Side-chain swaps in a nanobody against a putative pyridoxamine 5'-phosphate oxidase domain

Target, the pyridoxamine 5'-phosphate oxidase putative domain-containing protein from Paracoccaceae: MPPSLVRFLSRPVMIILGSVDATARPEIARAVGASVDPQTGVIELVVSRWQWPATIANIGASGRIAATFSRPADYETYQIKGRATWREAGAADHEIARAYCRDMLAALMELGMAPGLIAHWQSDRDLVVISLTPDQVFIQTPGPMAGQRIGGTA

Starting nanobody, numbered sequentially along the chain: QVQLQESGGGLVQAGGSLRLSCAVSGSGLLPLLMGWYRQAPGKQREFVASITLSGKAYYRDSVKGRFTISRDNAKNTVYLQMNSLKPEDTAVYYCNAHIFDLGRASYPEEYWGQGTQVTVSS

Co-folded model of the target and the binder:
Amino acid sequence: MPPSLVRFLSRPVMIILGSVDATARPEIARAVGASVDPQTGVIELVVSRWQWPATIANIGASGRIAATFSRPADYETYQIKGRATWREAGAADHEIARAYCRDMLAALMELGMAPGLIAHWQSDRDLVVISLTPDQVFIQTPGPMAGQRIGGTA
Amino acid sequence: QVQLQESGGGLVQAGGSLRLSCAVSGSGLLPLLMGWYRQAPGKQREFVASITLSGKAYYRDSVKGRFTISRDNAKNTVYLQMNSLKPEDTAVYYCNAHIFDLGRASYPEEYWGQGTQVTVSS
């Protein structure tokens, strides 16, 4: 994984998760925390199973997830697809979620968003951690590079 | 219901100036990216300028130095100041916005205005 992508993922970015059930019906969820192991490239995503039970069930059945990460200030966006497993959250994972929600709120308020518009994603009930092992990374920032796979020529 | 409303188009002589505005209504959310595209008759729609939530601007090469994009987040409005207009700038100008709904699990959605005509005469 490129060092610039590791740095991007280590900051508060908006996180949308995509999964499908056995009939190919899509489910969309949000994560409330992320961390990246720079050695393995594995991304850990903190998610409320209470809020998003269908997404967790889909991961258990398919072993796959797509995660879209967007930086709010300039809309730099990447989509990362790969194999996924999940586990129960521990105390350290709860702290990651608290720090993410605090830091994301602060960033959005600095950019001028009203606090009442951004509070809905802060559930810490029944947290789990998704381990995403990337096998495809795409640039999704709007513009001429959108849809390009990272790791090819360029 | 999110709506983008352009205004400020019209007829102007070459060398003149116009200022386009586009207001976002139906949502209190600030777009992550706003921009302007244009389409002349018989041609494909082309990028003109865009501006990020933090205020960084990007321009098509042929308008750099003549056009300035800006945004007023308090009014949820984007502007395009067009100076030194040329007949080849004649087109319908479309406002574009990418809005991320923080209250729902959804991907950012792209919205378009209905367009405003800019005509530059010789």
């Amino acid at each position: 994984m490129p060092p610039s992508l590791v740095r991007f993922l280590s900051r508060p970015v908006m996180i949308i998760l995509g999964s499908v059930d056995a009939t190919a019906r899509p489910e969309i969820a949000r994560a409330v925390g992320a961390s990246v192991d720079p050695q393995t490239g594995v991304i850990e995503l903190v998610v409320s199973r209470w809020q998003w039970p269908a997404t967790i069930a889909n991961i258990g059945a398919s072993g796959r997830i797509a995660a879209t990460f967007s930086r709010p200030a300039d809309y730099e966006t990447y989509q990362i697809k790969g194999r996924a497993t999940w586990r129960e959250a521990g105390a350290a994972d709860h702290e990651i979620a608290r720090a993410y929600c605090r830091d994301m709120l602060a960033a959005l308020m600095e950019l001028g968003m009203a606090p009442g518009l951004i509070a809905h994603w802060q559930s810490d009930r029944d947290l789990v951690v998704i381990s995403l092992t990337p096998d495809q990374v795409f640039i999704q920032t709007p513009g001429p590079m959108a849809g390009q796979r990272i790791g090819g020529t360029a | 219901q999110v709506q983008l409303q352009e205004s400020g188009g019209g007829l102007v002589q070459a060398g003149g100036s116009l200022r386009l505005s586009c207001a976002v209504s139906g949502s209190g959310l600030l777009p992550l990216l706003m921009g302007w595209y244009r389409q002349a008759p018989g041609k494909q729609r082309e990028f003109v300028a865009s501006i990020t939530l933090s205020g960084k601007a990007y321009y098509r090469d042929s308008v750099k130095g003549r056009f300035t994009i800006s945004r007023d987040n308090a009014k949820n409005t984007v502007y395009l100041q067009m100076n030194s207009l040329k007949p080849e700038d004649t087109a319908v100008y479309y406002c574009n916005a990418h809005i991320f709904d923080l209250g729902r699990a959804s991907y950012p959605e792209e919205y378009w205005g209905q367009g405003t005509q800019v005509t530059v005469s010789s």

The site spanned the target's strands around Ile16, Ile28 and Arg30, its Pro72–Tyr75 loop, and a largely helical stretch from Leu108 to Trp121. The nanobody's CDR2 met the loop, CDR1 lay between loop and helices, and CDR3 reached across the strands.

All structures and rankings here came from computation, and no affinity was measured. Each variant was built on and compared with the best design so far, called the template. Swapped residues always belong to the nanobody.

Variant 1. G28R, G103D and Y107T replaced two glycines that grazed the target's Leu117, and a CDR3 tyrosine that lay against its Ile16, Ile28 and Thr68. Predicted affinity decreased sharply, and no reliable binding mode emerged. Threonine probably could not cover the strand surface as the ring had, though the new charges may also have contributed.

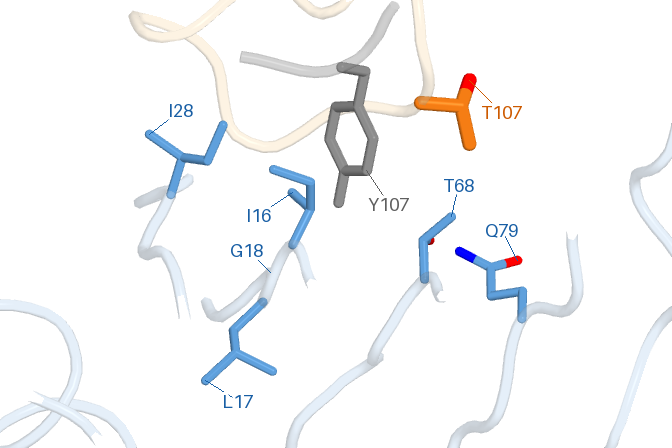
Y107T near target Ile16, Ile28 and Thr68, with the old side chain gray, the new one orange and target residues blue. The close-ups each come from a single predicted structure, whose polar contacts are dashed; the text follows the consensus of the predictions, so the two can differ.

Variant 2. G28E, F100N and R104K altered the CDR1 glycine beside target Leu117, a phenylalanine resting on target Met14, Ile16 and Arg30, and an arginine at the edge of the interface. The variant ranked about level with the template, which was retained. Glu28 leaned on Leu117, while Asn100 and the Lys104 backbone hydrogen-bonded to target Arg30. These gains may have offset the lost aromatic packing.

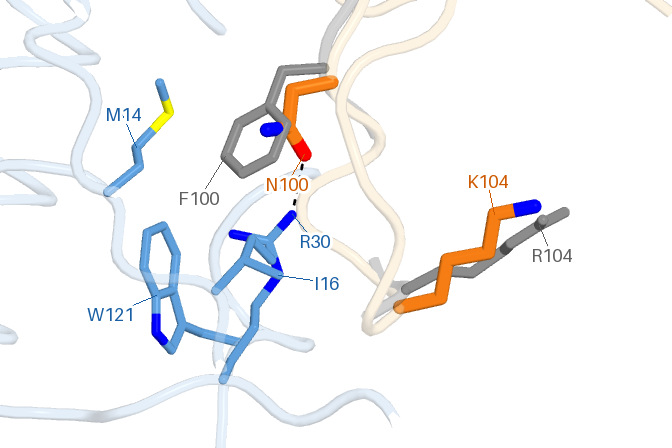
F100N and R104K with target Met14, Ile16, Arg30 and Trp121.

Variant 3. L33K, L53I and Y107V changed three packing residues. Leu33 had touched the target's Tyr75 and Pro142, Leu53 its Leu111 and Ala73 backbone, and Tyr107 its strands. The variant was far inferior by the score and could not be placed with confidence. A charge between two rings, a branch close to a hydrogen-bonded backbone and a missing aromatic ring were all plausible costs.

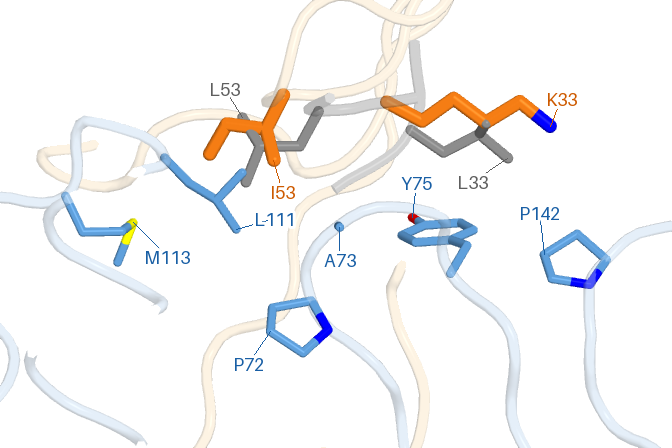
L53I and L33K with target Ala73, Tyr75, Leu111 and Pro142.

Variant 4. L30Q, G103Y and A105V replaced a leucine against target Gly112 and Met113, the glycine near target Leu117 and Trp121, and an alanine nestled against target Ile28, Ala29 and Trp52. The variant ranked lower, and the nanobody shifted. Tyr103 reached Leu117, but Gln30 made no lasting contact, Val105 left the strand surface, and CDR2 lost its backbone bonds to target Ala73. Valine may have been too bulky for the alanine's niche, and new contacts elsewhere did not compensate.

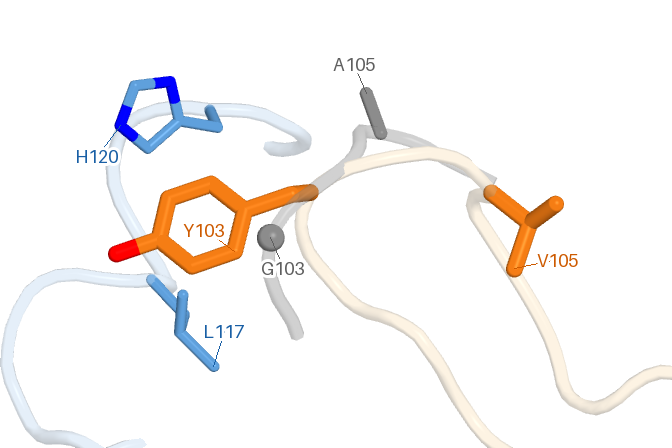
A105V and G103Y with target Leu117 and His120, the old binder laid onto the new pose.

Variant 5. L29D, L30A and P108G removed side chains that had met the target's Leu117, its Gly112 and Met113, and its Tyr75, respectively. The swaps were expected to reduce affinity greatly, and the placement became uncertain. Each gave up nonpolar surface, and glycine may also have loosened CDR3.

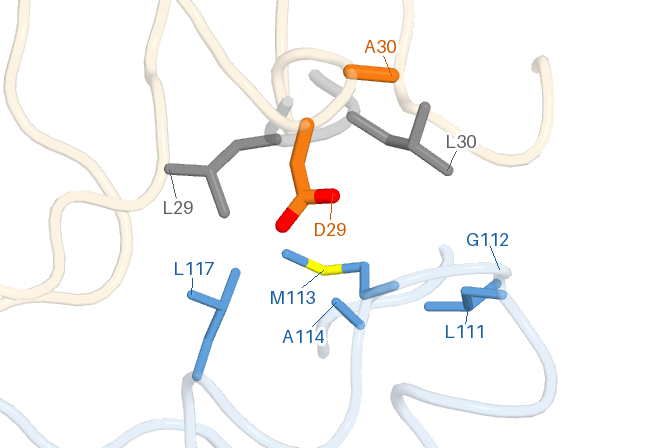
L29D and L30A with target Gly112, Met113 and Leu117.

Variant 6. G28A and G103Q added side chains at the glycines bordering target Leu117, while L32I reshaped a CDR1 leucine seated among target Met14, Pro72 and Tyr75. The variant ranked much lower, with no dependable model of the complex. Isoleucine is as hydrophobic as leucine, so any cost at position 32 probably came from branching nearer the backbone.

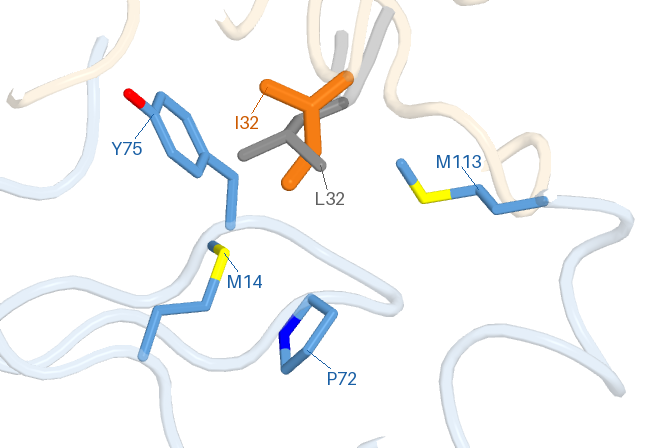
L32I with target Met14, Pro72, Tyr75 and Met113.

Variant 7. T52L and S54N replaced the CDR2 hydroxyl groups that hydrogen-bonded to the backbone of target Ala73, and F100P removed the ring beside target Arg30. Predicted affinity decreased. In a shifted pose, Leu52 lay against target Asp74 and Tyr75, Pro100 met target Met113, and the CDR2 backbone bonds to Ala73 were gone. The nanobody's Arg104 also approached the like-charged target Arg30. Losing the backbone pairing was a likely cause.

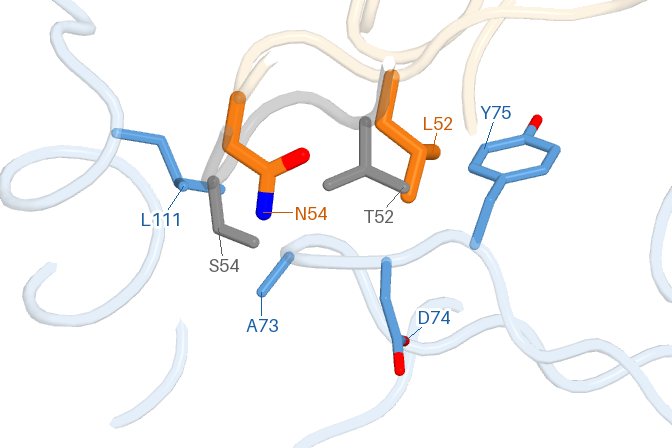
T52L and S54N with target Ala73, Asp74 and Tyr75.

Variant 8. L32I and T52V altered residues facing the target's Pro72–Tyr75 loop. L102A shortened a CDR3 leucine that had touched target Met14, Leu108 and Ile118. The variant was markedly inferior by the score, and its position was unresolved. Alanine would probably leave that hydrophobic patch unfilled, although L32I had already appeared in another heavy loss.

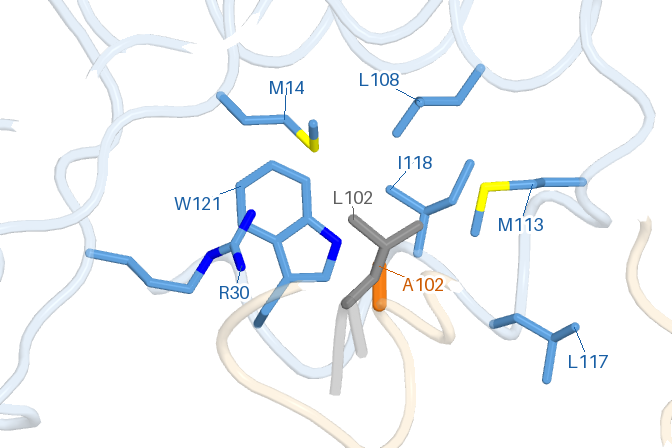
L102A with target Met14, Leu108, Ile118 and Trp121.

Variant 9. L32V, T52I and L102F revisited those positions, which faced the target's Pro72 and Tyr75, its Ala73 and Asp74, and its Leu108 and Ile118, respectively. Predicted affinity decreased steeply, and no trustworthy pose was found. All three new side chains were hydrophobic, suggesting that greasiness without the matching shape was insufficient.

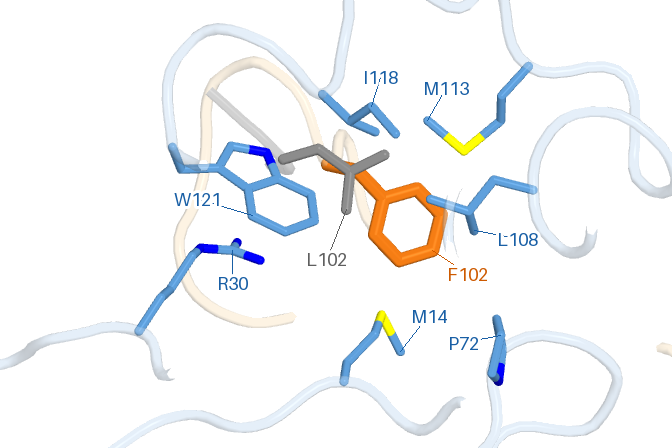
L102F with target Met14, Leu108, Ile118 and Trp121.

Variant 10. T52P, F100D and G103R replaced the threonine bonded to target Ala73, the phenylalanine against target Arg30 and the glycine near target Leu117. The swaps were expected to enhance affinity greatly, and this variant became the template. Asp100 formed a salt bridge with Arg30, and Pro52 kept contact with target Asp74. Arg103 lay along target Leu117 and His120, making a backbone bond with the former, and the nanobody's Ser106 backbone bonded to Arg30. Charge pairing was an attractive explanation, since neutral asparagine at 100 had accompanied no gain, but no swap was tested alone.

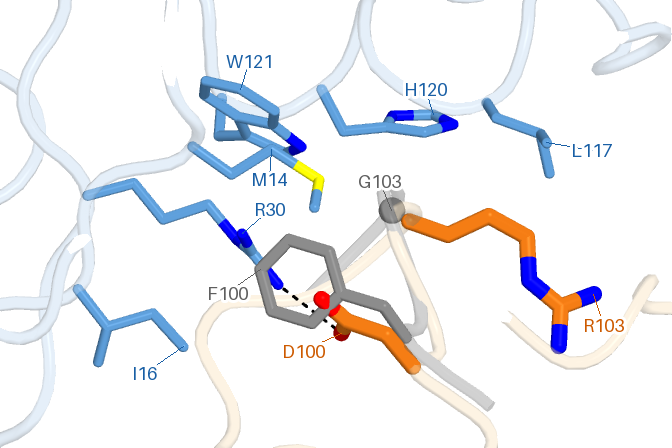
F100D and G103R with target Arg30, Leu117 and His120.

Variant 11. L32R, D100S and A105S changed the leucine against target Met14 and Tyr75, the aspartate paired with target Arg30, and the alanine beside target Ile28 and Trp52. The variant ranked far lower and had no credible docked structure. Serine could not preserve the salt bridge, and the other swaps put polar groups into largely nonpolar surroundings.

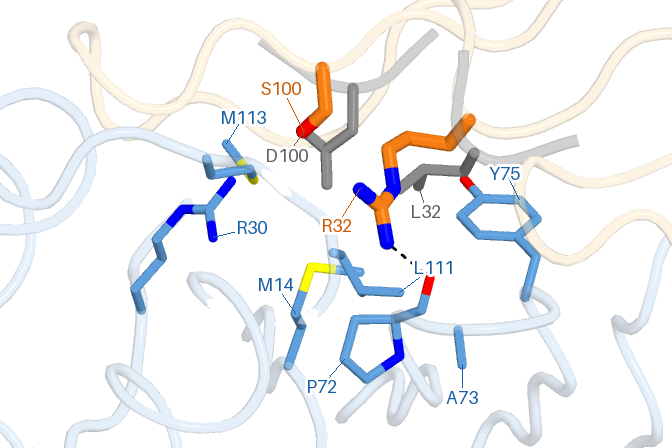
L32R and D100S with target Met14, Arg30, Pro72 and Tyr75.

Variant 12. L32D altered the same CDR1 leucine, while R104S and S106A changed CDR3 residues whose backbones hydrogen-bonded to target Arg30. A large decrease in predicted affinity followed, with the binding mode left uncertain. Backbone bonds can survive a side-chain swap, so burying a carboxylate near target Met14 and Tyr75 seemed the likelier cause.

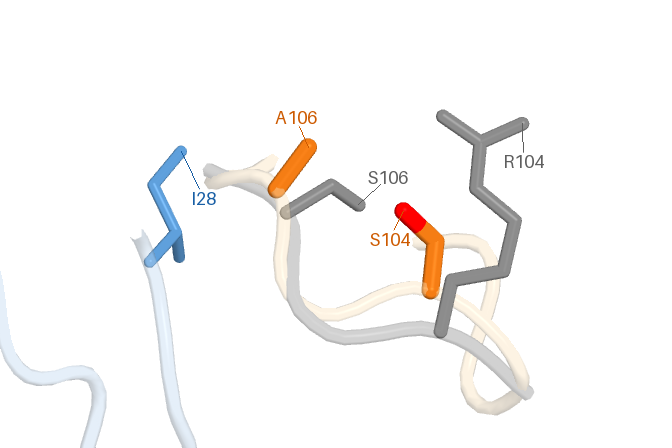
S106A and R104S with target Ile28, the variant laid onto the earlier design's pose.

Variant 13. P31A, S54D and R103L replaced a CDR1 proline without lasting target contact, the serine bonded to target Ala73, and the arginine along target Leu117 and His120. The variant was superior by the score and became the template. Asp54 kept the backbone bond to Ala73 but sat near the like-charged target Asp74. Leu103 only brushed His120, and Ala31 remained out of contact. These local changes did not explain the gain. Repacking may have helped, as the nanobody's Leu30 reached target Leu108 and its Leu32 and Leu53 met target Pro72, although its Leu102 lost some contacts.

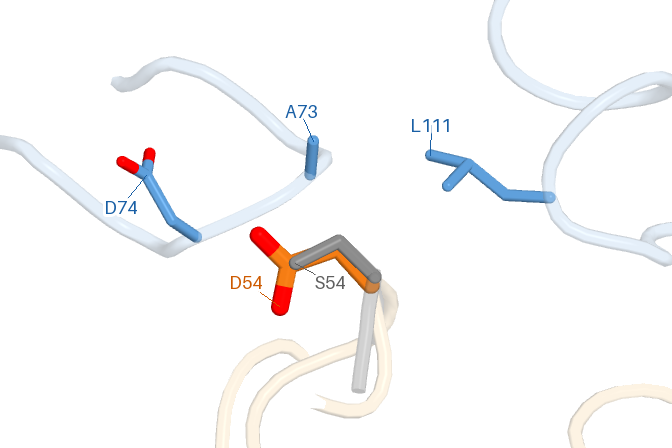
S54D with target Ala73, Asp74 and Leu111.

Variant 14. L33N, L53F and A105S changed the residues lying against the target's Tyr75 and Pro142, its Pro72, Ala73 and Leu111, and its Ile28–Arg30 strand, respectively. The variant ranked far below the template, and its pose was unreliable. Asparagine and serine probably matched their nonpolar neighbours poorly, while phenylalanine may have crowded the CDR2 backbone pairing.

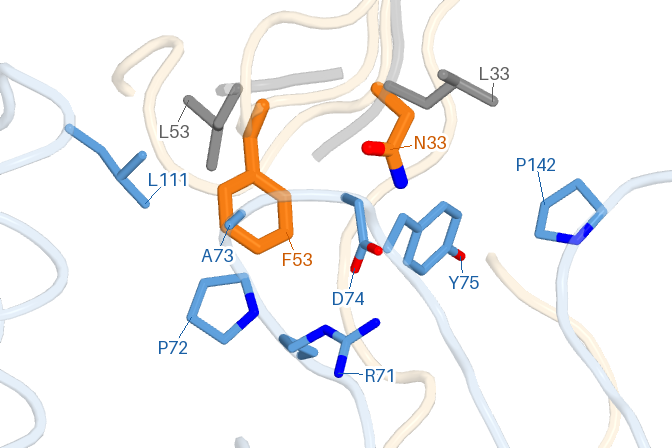
L53F and L33N with target Pro72, Ala73, Tyr75, Leu111 and Pro142, the variant laid onto the earlier design's pose.

Variant 15. L29H, L32I and A105S replaced a leucine now only skimming target Met113, the leucine on target Pro72 and Tyr75, and the alanine against the strand and target Trp52. These modest-looking swaps were expected to reduce affinity severely, and no convincing complex was modelled. Both L32I and A105S had featured in earlier large losses, consistent with tight fits at these positions, though neither was isolated.

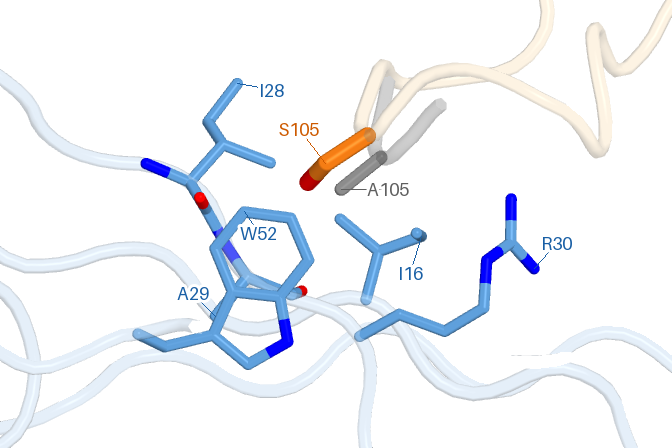
A105S with target Ile28, Ala29, Arg30 and Trp52.

Variant 16. G28F, L53Y and D54A altered the glycine near target Leu117 and both CDR2 residues whose backbones paired with target Ala73. Predicted affinity decreased greatly, and the nanobody could not be confidently positioned. Any relief of repulsion from target Asp74 was evidently outweighed. Tyrosine, like isoleucine and phenylalanine before it, may have fitted poorly between target Pro72 and Leu111.

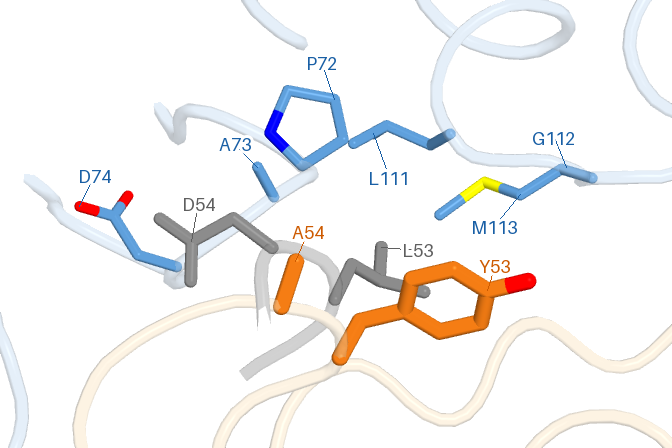
L53Y and D54A with target Pro72, Ala73, Asp74 and Leu111.

Variant 17. G28P, L102I and Y107G replaced that glycine, the leucine now against target Leu117 and Trp121, and the tyrosine over target Ile16, Ile28 and Thr68. The variant was far inferior by the score, and the pose moved. Pro28 stayed peripheral, Ile102 touched Trp121 without the former backbone bonds, and Gly107 scarcely reached the strands. The nanobody's Ala105 also left target Ile28 and Ala29, suggesting that the tyrosine had helped hold CDR3 in place.

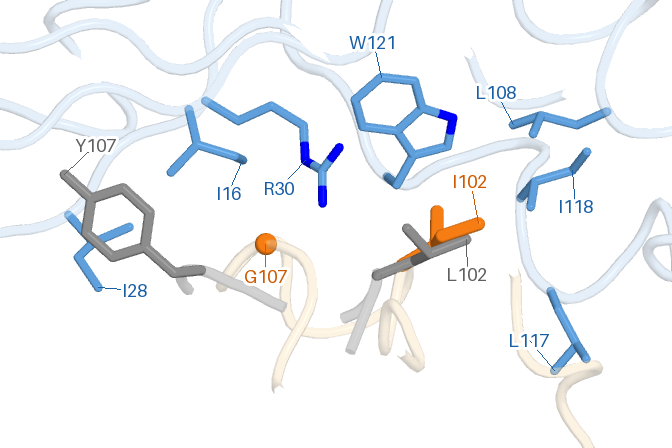
L102I and Y107G with target Ile16, Ile28, Leu117 and Trp121.

The best design was variant 13, carrying P31A, T52P, S54D, F100D and G103L relative to the start. It ranked far higher than the starting nanobody, and its interface was predicted with confidence.

Final sequence: QVQLQESGGGLVQAGGSLRLSCAVSGSGLLALLMGWYRQAPGKQREFVASIPLDGKAYYRDSVKGRFTISRDNAKNTVYLQMNSLKPEDTAVYYCNAHIDDLLRASYPEEYWGQGTQVTVSS

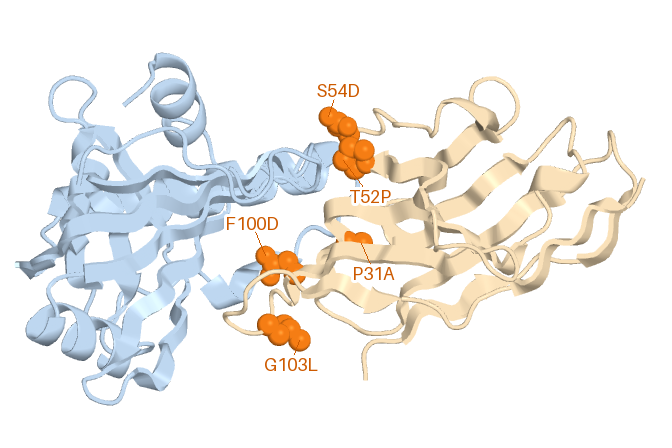
The whole final complex, with the target pale blue, the binder pale orange and side chains that differ from the start as orange spheres.

The predictions favored a closely fitted nonpolar interface with an acidic partner for target Arg30, supplied by the nanobody's Asp100. Elsewhere in CDR3, they favored leucine at 102 against target Leu117 and Trp121, a small alanine at 105 beside target Ile28 and Trp52, and tyrosine at 107 over the strands. Leucines at 30, 32, 33 and 53 covered the target's Leu108, Leu111, Pro72, Tyr75 and Pro142, with the nanobody's His98 and Pro108 also meeting Tyr75. Both improvements kept the backbones of CDR2 residues 53 and 54 paired with target Ala73 and had proline at 52. Position 103 accepted either arginine or leucine.

The predictions disfavored polar, aromatic or β-branched replacements for those leucines, enlarging Ala105, shrinking Tyr107, and larger aliphatic residues at 52. Every variant that altered Leu32 ranked far lower, even with isoleucine. Because swaps always came in groups, these preferences remain inferences about individual positions.